The target was a START-like domain-containing protein from Bacteroidota.

Target sequence: MLKHFEFNTKLFFLRHYTLLKTVIMASISTSRTKLELEYALRSSPNILYQYISNPSGLQNWFADHVGVKNGENYKFKWDDGTEMDALLVKAVTSKYVRFKIVDAVDTDEFLEFRIQQDAITLDIDLIITEFVNSGDEESAASIWDAAVDSLRFTIGA

Starting minibinder: GPIAVLVNDMRDGDGRVVSRIVTVVNPDLSARFEETDFEPVPDATLARFRAYARRMYDIFVAVMRAQ

Predicted starting complex, target first:
Amino acid sequence: MLKHFEFNTKLFFLRHYTLLKTVIMASISTSRTKLELEYALRSSPNILYQYISNPSGLQNWFADHVGVKNGENYKFKWDDGTEMDALLVKAVTSKYVRFKIVDAVDTDEFLEFRIQQDAITLDIDLIITEFVNSGDEESAASIWDAAVDSLRFTIGA
Amino acid sequence: GPIAVLVNDMRDGDGRVVSRIVTVVNPDLSARFEETDFEPVPDATLARFRAYARRMYDIFVAVMRAQ
Repeated sequence: MLKHFEFNTKLFFLRHYTLLKTVIMASISTSRTKLELEYALRSSPNILYQYISNPSGLQNWFADHVGVKNGENYKFKWDDGTEMDALLVKAVTSKYVRFKIVDAVDTDEFLEFRIQQDAITLDIDLIITEFVNSGDEESAASIWDAAVDSLRFTIGA
Repeated sequence: GPIAVLVNDMRDGDGRVVSRIVTVVNPDLSARFEETDFEPVPDATLARFRAYARRMYDIFVAVMRAQ
């Protein structure tokens, strides 16, 4: 059974701050935070890059259907009907890809898959960066854990 | 005395509170953070919860100072 955790906040003012409580709670409920996850993988930068940089590779582990238009306009679909539109904004072979999410509420927000290799041990890490609502960090991490488990199975070792 | 209290709860999949951080905010906006851990959780999860509690306090202070 996967464990997932959720965070929540309650605010109690001890005096007359009713309007201000509403403003604070609205700011809390719309707060976004960066989520950065690291996964050790048995792979090489060249092989792993093939799974993060094109529709067929991403379709093996990240989404159920992946299409691309003009080499940069990605559409990700999941069997539950969820969809995500993303613009590929940067790709560096065997290093990383970065997507800008079309409907992101913060124009600085992105989805990034980054490959790091230890110069001495040659160990490979996949670093996943996205932005989530504050309080959803652990449920998002649990979803990524499952997706990366699928990636591990797919790339073998 | 304190002007506000932020209660931050971490809940598991059954809805049980497994950790709590209470932030007691003074009139000068200084605060103390008091953590109670009811169940063991992964270290990375607890670190993210502590960061979350700090962010909620920072939001509180930012709004209070904008008034």

Every structure and effect described here came from computational prediction, and none was confirmed by experiment.

## Trial 1

We began with L6->E + Y52->S + F60->L, and the predicted effect was strongly negative. The model could no longer place the binder reliably. In the starting design, our first template, L6 on the first strand touched target L11. On the helix, Y52 lay against target F7, N8, S134 and G135 and hydrogen-bonded to T9, while F60 met target L11, F13 and I24. Shrinking both aromatics and putting a charge beside a leucine probably removed too much nonpolar contact.

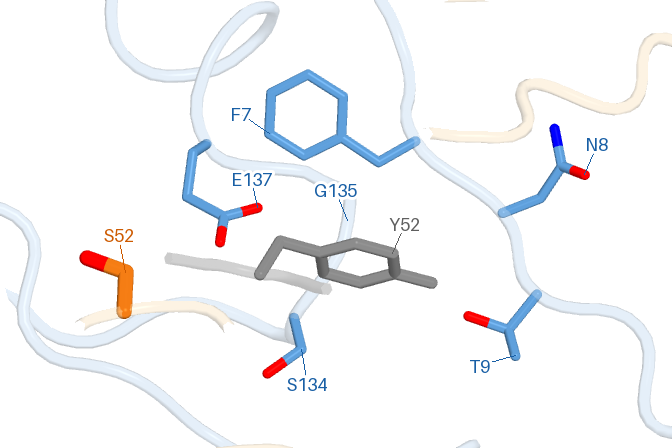
Y52->S overlaid on the template's pose near target F7, N8, T9, S134 and G135, with the old side chain gray, the new one orange and target residues blue. In every panel, a dashed line is a polar contact in that particular model; the text goes by what most predictions agree on, which may be fewer bonds.

## Trial 2

L6->I + M56->A + I59->V was predicted to impair binding. The branched I6 only grazed target T9, K10 and L11. On the helix, A56 still reached target I28 but lost methionine's contact with T9, and V59 kept its neighbors, target S27 and I28. All three side chains remained nonpolar, so a looser fit was the likely problem.

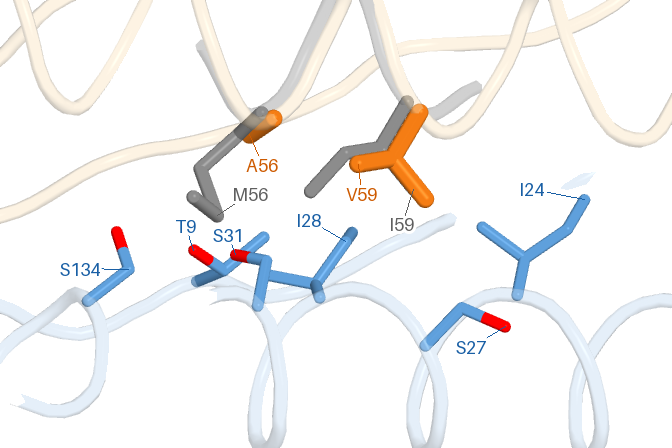
I59->V + M56->A with target T9, I24, S27 and I28.

## Trial 3

With L6->E + R55->Y, the predicted effect was sharply negative, and no dependable complex emerged. The template's helix residue R55 had rested against target T33 and formed a salt bridge with E137. Tyrosine could not supply that positive charge, and glutamate again put a charge next to target L11. Either swap might have been responsible.

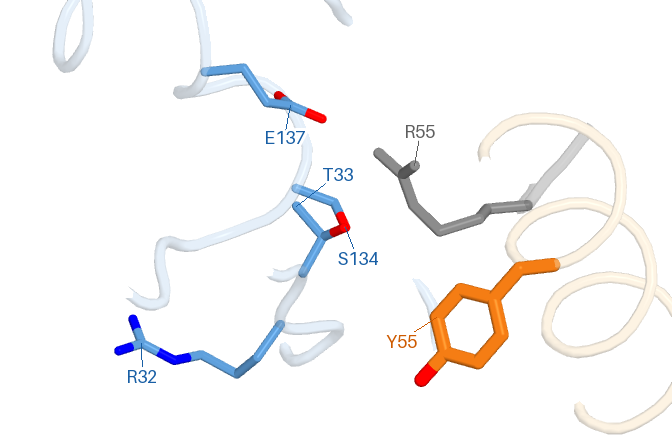
R55->Y overlaid on the template's pose beside target T33, S134 and E137.

## Trial 4

L6->N + R11->Q was predicted to impair binding severely, leaving the binder's placement uncertain. Binder R11 had made a backbone hydrogen bond with target E6, but its charge sat close to the like charge of target K10. Glutamine should have relieved that repulsion. Any benefit may have been outweighed by placing a polar asparagine against target L11.

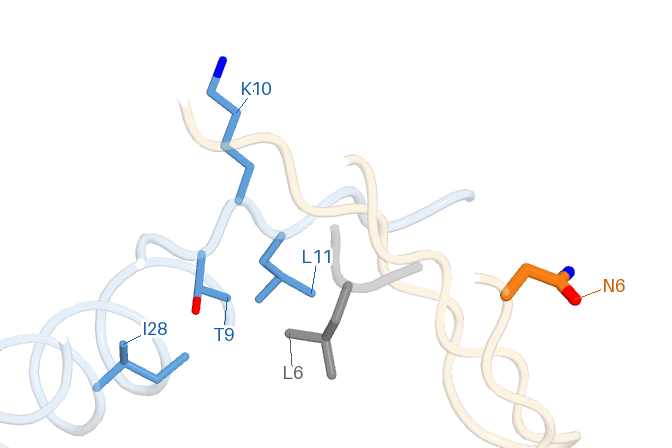
L6->N overlaid on the template's pose near target T9, K10 and L11.

## Trial 5

Next came two helix swaps, F49->T + M56->I, with a large negative predicted effect. No trustworthy arrangement was found. Binder F49 had touched target F7, a pairing of aromatic rings that a small threonine could hardly reproduce. Binder M56 had reached target T9 and I28, and the shorter, stiffer isoleucine may have fitted that space poorly.

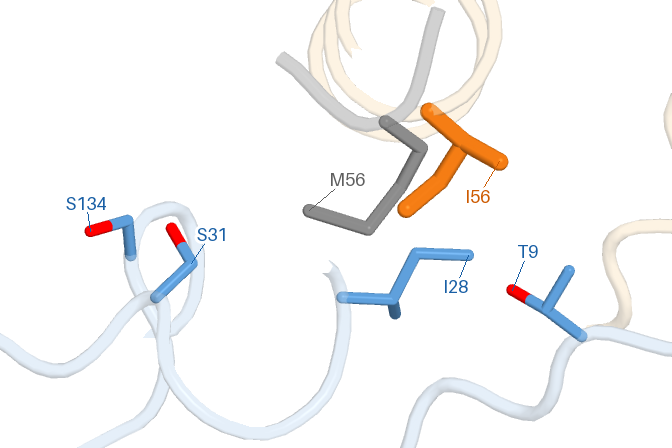
M56->I among target T9, I28, S31 and S134.

## Trial 6

M10->I + R11->F was predicted to improve binding. On the first strand, I10 kept methionine's contacts with target F5 and F7. Binder F11 retained the backbone bond to target E6, added contact with target N8, and carried no charge to repel target K10. Elsewhere, binder N8 gained a hydrogen bond to the backbone of target N8 but fitted less closely against T9. Binder V41 lost contact with target F5, and binder Y52 lost its bond to the target's T9 backbone.

Charge relief and isoleucine's preference for strands were both plausible reasons for the gain, though neither swap was tested alone. This design became the template.

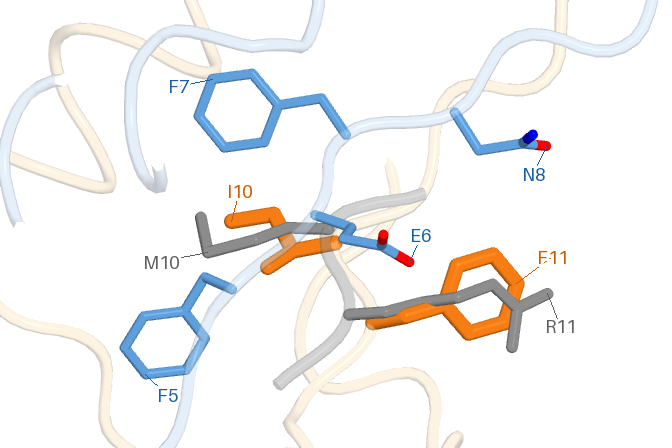
R11->F + M10->I beside target F5, E6, F7 and N8.

## Trial 7

For N8->S + V18->T, the predicted effect was strongly negative, with no well-defined binding geometry. Binder N8 had hydrogen-bonded to target T9 and the backbone of target N8, and serine may have been too short to do the same. On the second strand, V18 had touched target F5. Threonine preserved its shape but brought a hydroxyl toward that nonpolar ring.

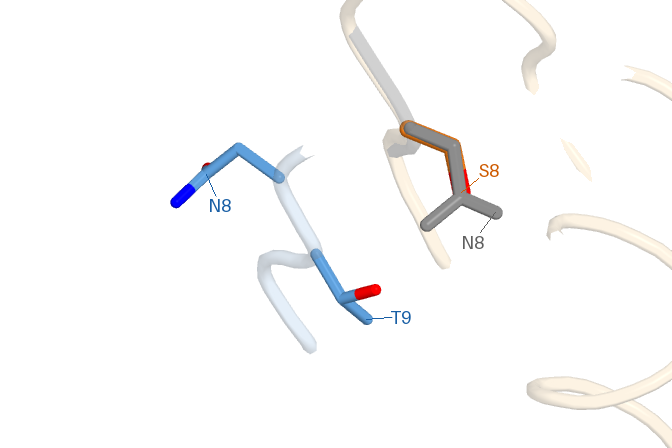
N8->S overlaid on the template's pose near target N8 and T9.

## Trial 8

I3->M + A4->Q, at the start of the first strand, was predicted to impair binding greatly. The model did not settle on a complex. Binder I3 had made a backbone hydrogen bond with target L14, and binder A4 had sat against target F13. Methionine could in principle keep the backbone bond but favors strands less, while glutamine may have been too large and polar beside the ring.

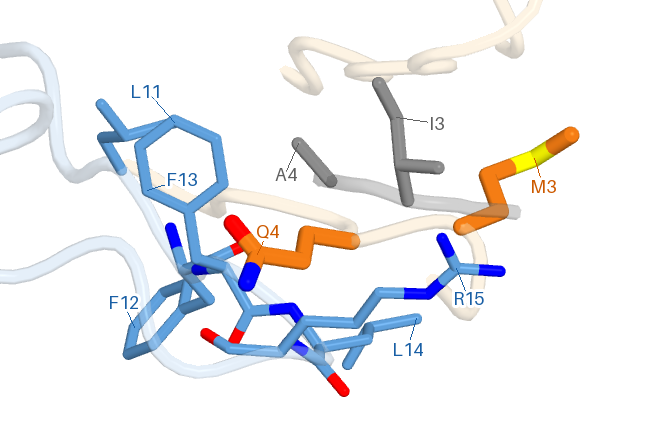
A4->Q + I3->M overlaid on the template's pose along target F12, F13 and L14.

## Trial 9

The predicted effect of I10->N + R55->S + F60->N was heavily negative, and the binder had no reliable position. Small polar side chains replaced I10 against target F5 and F7, and F60 against target L11, F13 and I24. Serine also gave up the charge with which R55 had paired with target E137. With three separate patches disturbed, the loss could not be assigned to any one.

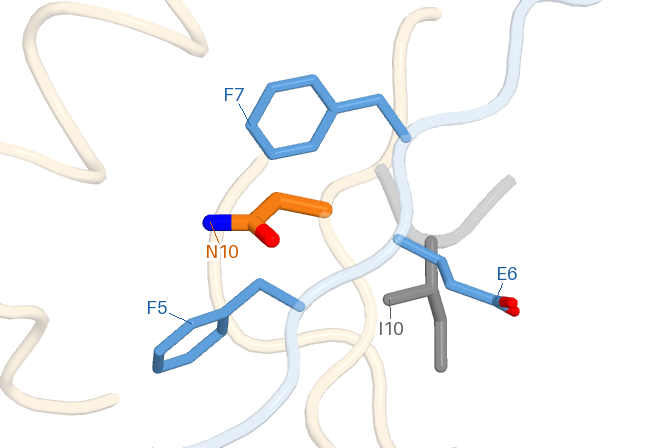
I10->N next to target F5, E6 and F7.

## Trial 10

F11->H + P42->W + Q67->V was predicted to impair binding badly, and the docking became uncertain. Histidine offered a more polar ring where binder F11 had touched target N8. Binder P42, in the loop before the helix, had met target F5, and tryptophan may have crowded that spot or loosened the loop. At the binder's tip, valine shortened the side chain that had reached target L20.

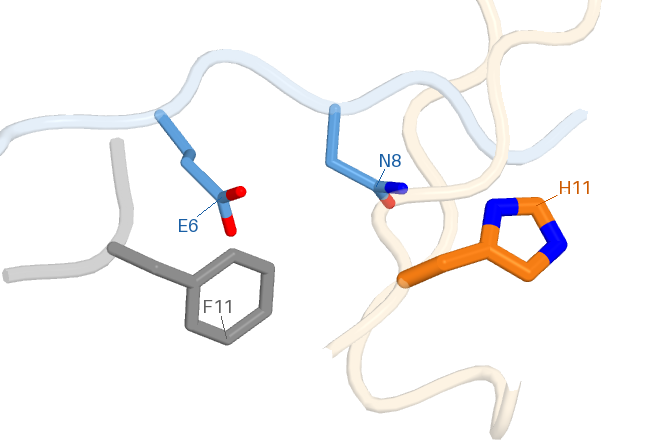
F11->H overlaid on the template's pose near target E6 and N8.

## Trial 11

P42->I + R48->H also had a large negative predicted effect, without a credible bound arrangement. Helix residue R48 had done two jobs, lying against target F7 and forming a salt bridge with E138. Histidine, shorter and mostly neutral, was unlikely to do both. Replacing binder P42 may also have changed how the loop met target F5.

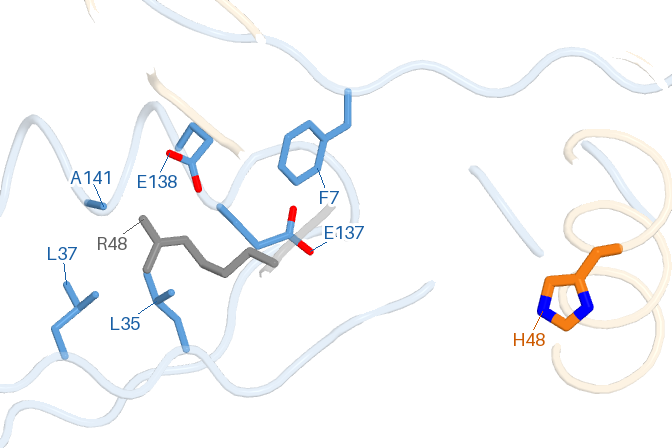
R48->H overlaid on the template's pose near target F7, E137, E138 and A141.

## Trial 12

D9->G + Y52->F + I59->V was predicted to impair binding substantially. Most contacts nevertheless survived. Binder G9 kept the backbone bond with target N8, and binder V59 still met target S27 and I28. Binder F52 retained tyrosine's ring contacts but, lacking the hydroxyl, lost the hydrogen bond to target T9. Binder N8 traded its bond to the target's N8 backbone for closer contact with T9. The missing hydroxyl and a more flexible strand may both have mattered, though the contacts alone hardly explained so large a drop.

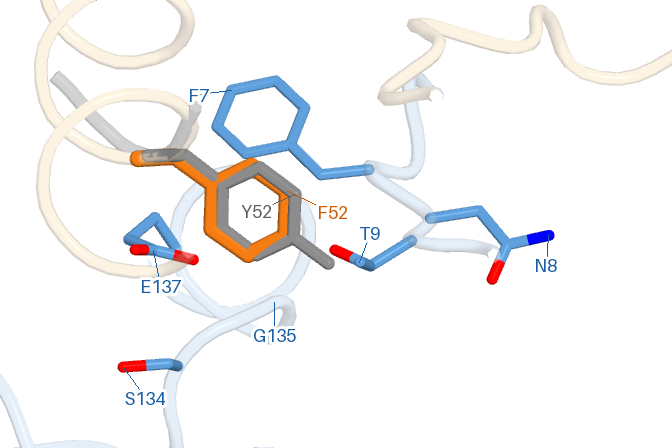
Y52->F among target F7, N8, T9, S134 and G135.

## Trial 13

With D14->N + R55->E, the predicted effect was strongly negative, and the complex could not be modelled with confidence. Binder D14, in a loop, had no persistent contact with the target. Binder R55 had hydrogen-bonded to target T33 and paired with E137. Reversing its charge would set two glutamates side by side, making this swap the likelier cause.

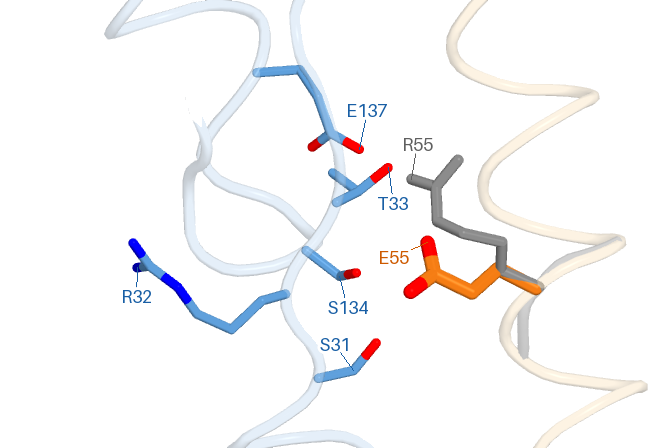
R55->E overlaid on the template's pose beside target T33, S134 and E137.

## Trial 14

I10->E + M64->F was predicted to impair binding. Both positions kept their partners: E10 touched target F5 and F7, and F64, late in the helix, touched target F13 and L20. Binder Y52 regained its bond to the target's T9 backbone, and binder N8 shifted as in trial 12. A carboxylate against two aromatic rings was probably costly even with the contacts intact, though the bulkier F64 could have contributed.

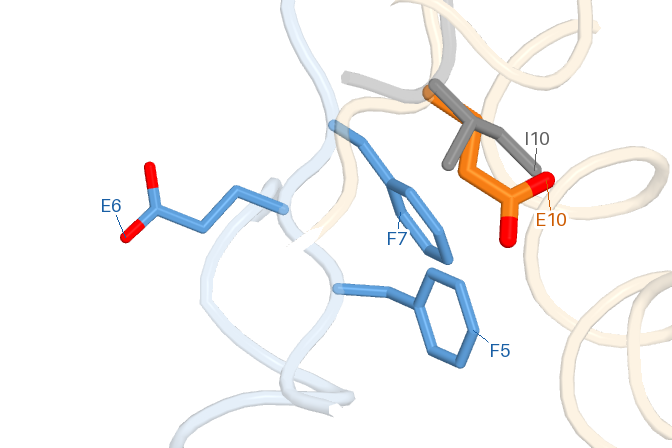
I10->E next to target F5, E6 and F7.

## Trial 15

L6->N + R55->L + I59->L gave a steeply negative predicted effect and no reliable docking. Asparagine again faced target L11, and leucine at binder position 55 could neither hydrogen-bond to target T33 nor pair with E137. The swap at 59 only reshaped a nonpolar side chain that had met target S27 and I28, so it seemed the mildest of the three.

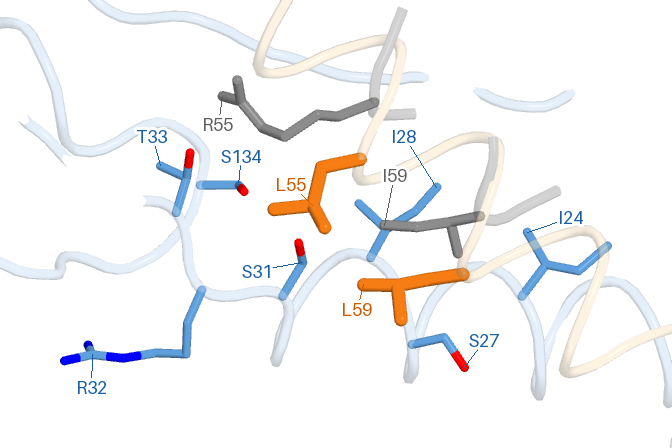
R55->L + I59->L overlaid on the template's pose near target S27, I28, T33 and S134.

## Trial 16

For V5->I + F11->L + R16->D, the predicted effect was positive. Binder I5 kept the backbone bond with target F12, and its extra carbon came with a new contact to target L14. Binder L11 preserved the backbone bond with target E6 and the contact with target N8, so those did not require an aromatic ring. Loop position 16 had no lasting target contact before or after, although its charge reversal might have acted at a distance. Binder N8 again exchanged its bond to the target's N8 backbone for contact with T9, a shift seen in both gains and losses.

The added nonpolar contact was the most visible explanation, but it was not isolated. All three swaps went into the new template.

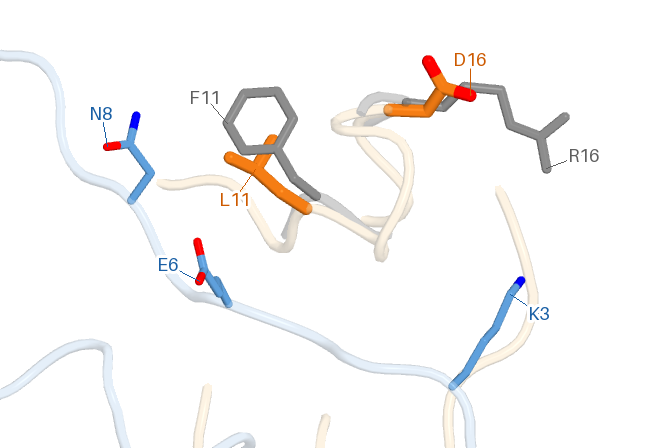
F11->L + R16->D with target K3, E6 and N8.

## Trial 17

L6->I + R55->H + Q67->L was predicted to impair binding. As in trial 2, binder I6 only brushed target T9, K10 and L11. Binder H55 kept a hydrogen bond to target S134 but lost arginine's contacts with T33 and its salt bridge with E137. Binder L67 still touched target L20. Binder P2 gained contact with target L14, while binder V63 lost target V23. The losses at 6 and 55 probably outweighed what was added.

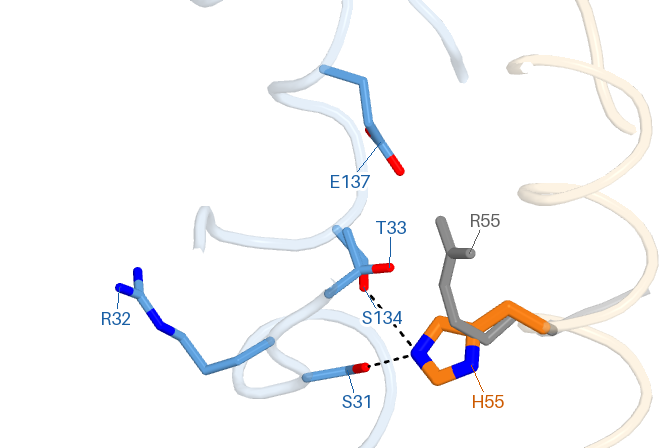
R55->H beside target T33, S134 and E137.

## The resulting design

The best design was the template from trial 16. It differed from the start by V5->I + M10->I + R11->L + R16->D, had a confidently modelled interface, and was predicted to bind much better.

Final sequence: GPIAILVNDILDGDGDVVSRIVTVVNPDLSARFEETDFEPVPDATLARFRAYARRMYDIFVAVMRAQ

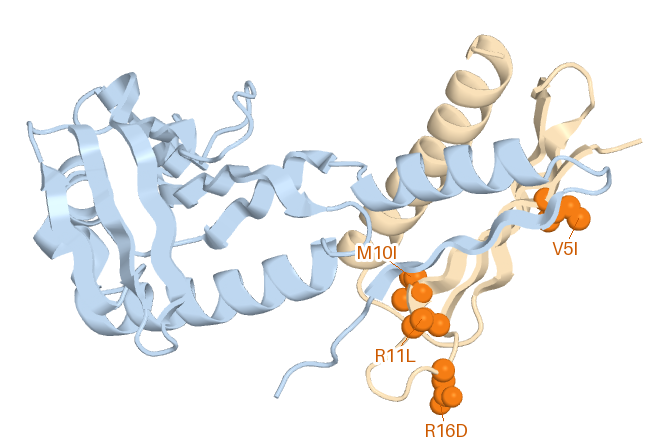
The whole final complex, with the target pale blue, the binder pale orange and the side chains that differ from the start as orange spheres.

Because swaps always came in groups, the preferences at single positions remained inferences. The predictions favored a binder strand, with its following loop, running from residue 3 to 13 and pairing through its backbone with target H4 to L14. Along it, they favored isoleucine at 5 and 10 and a neutral, nonpolar residue at 11, near target K10. Leucine at 6 looked worth keeping, since every design with a charged, polar or beta-branched replacement fared worse.

On the helix, the predictions favored arginines at 48 and 55 opposite target E138 and E137, and tyrosine at 52 with its hydroxyl toward target T9. They also favored keeping F49 against target F7, and full-sized nonpolar side chains at 56, 59 and 60 against the surface around target L11, F13, I24 and I28. The changes to avoid, by these predictions, were shrinking those helix side chains, removing either arginine's charge, and bringing new polar groups against target F5, F7, L11 or F13.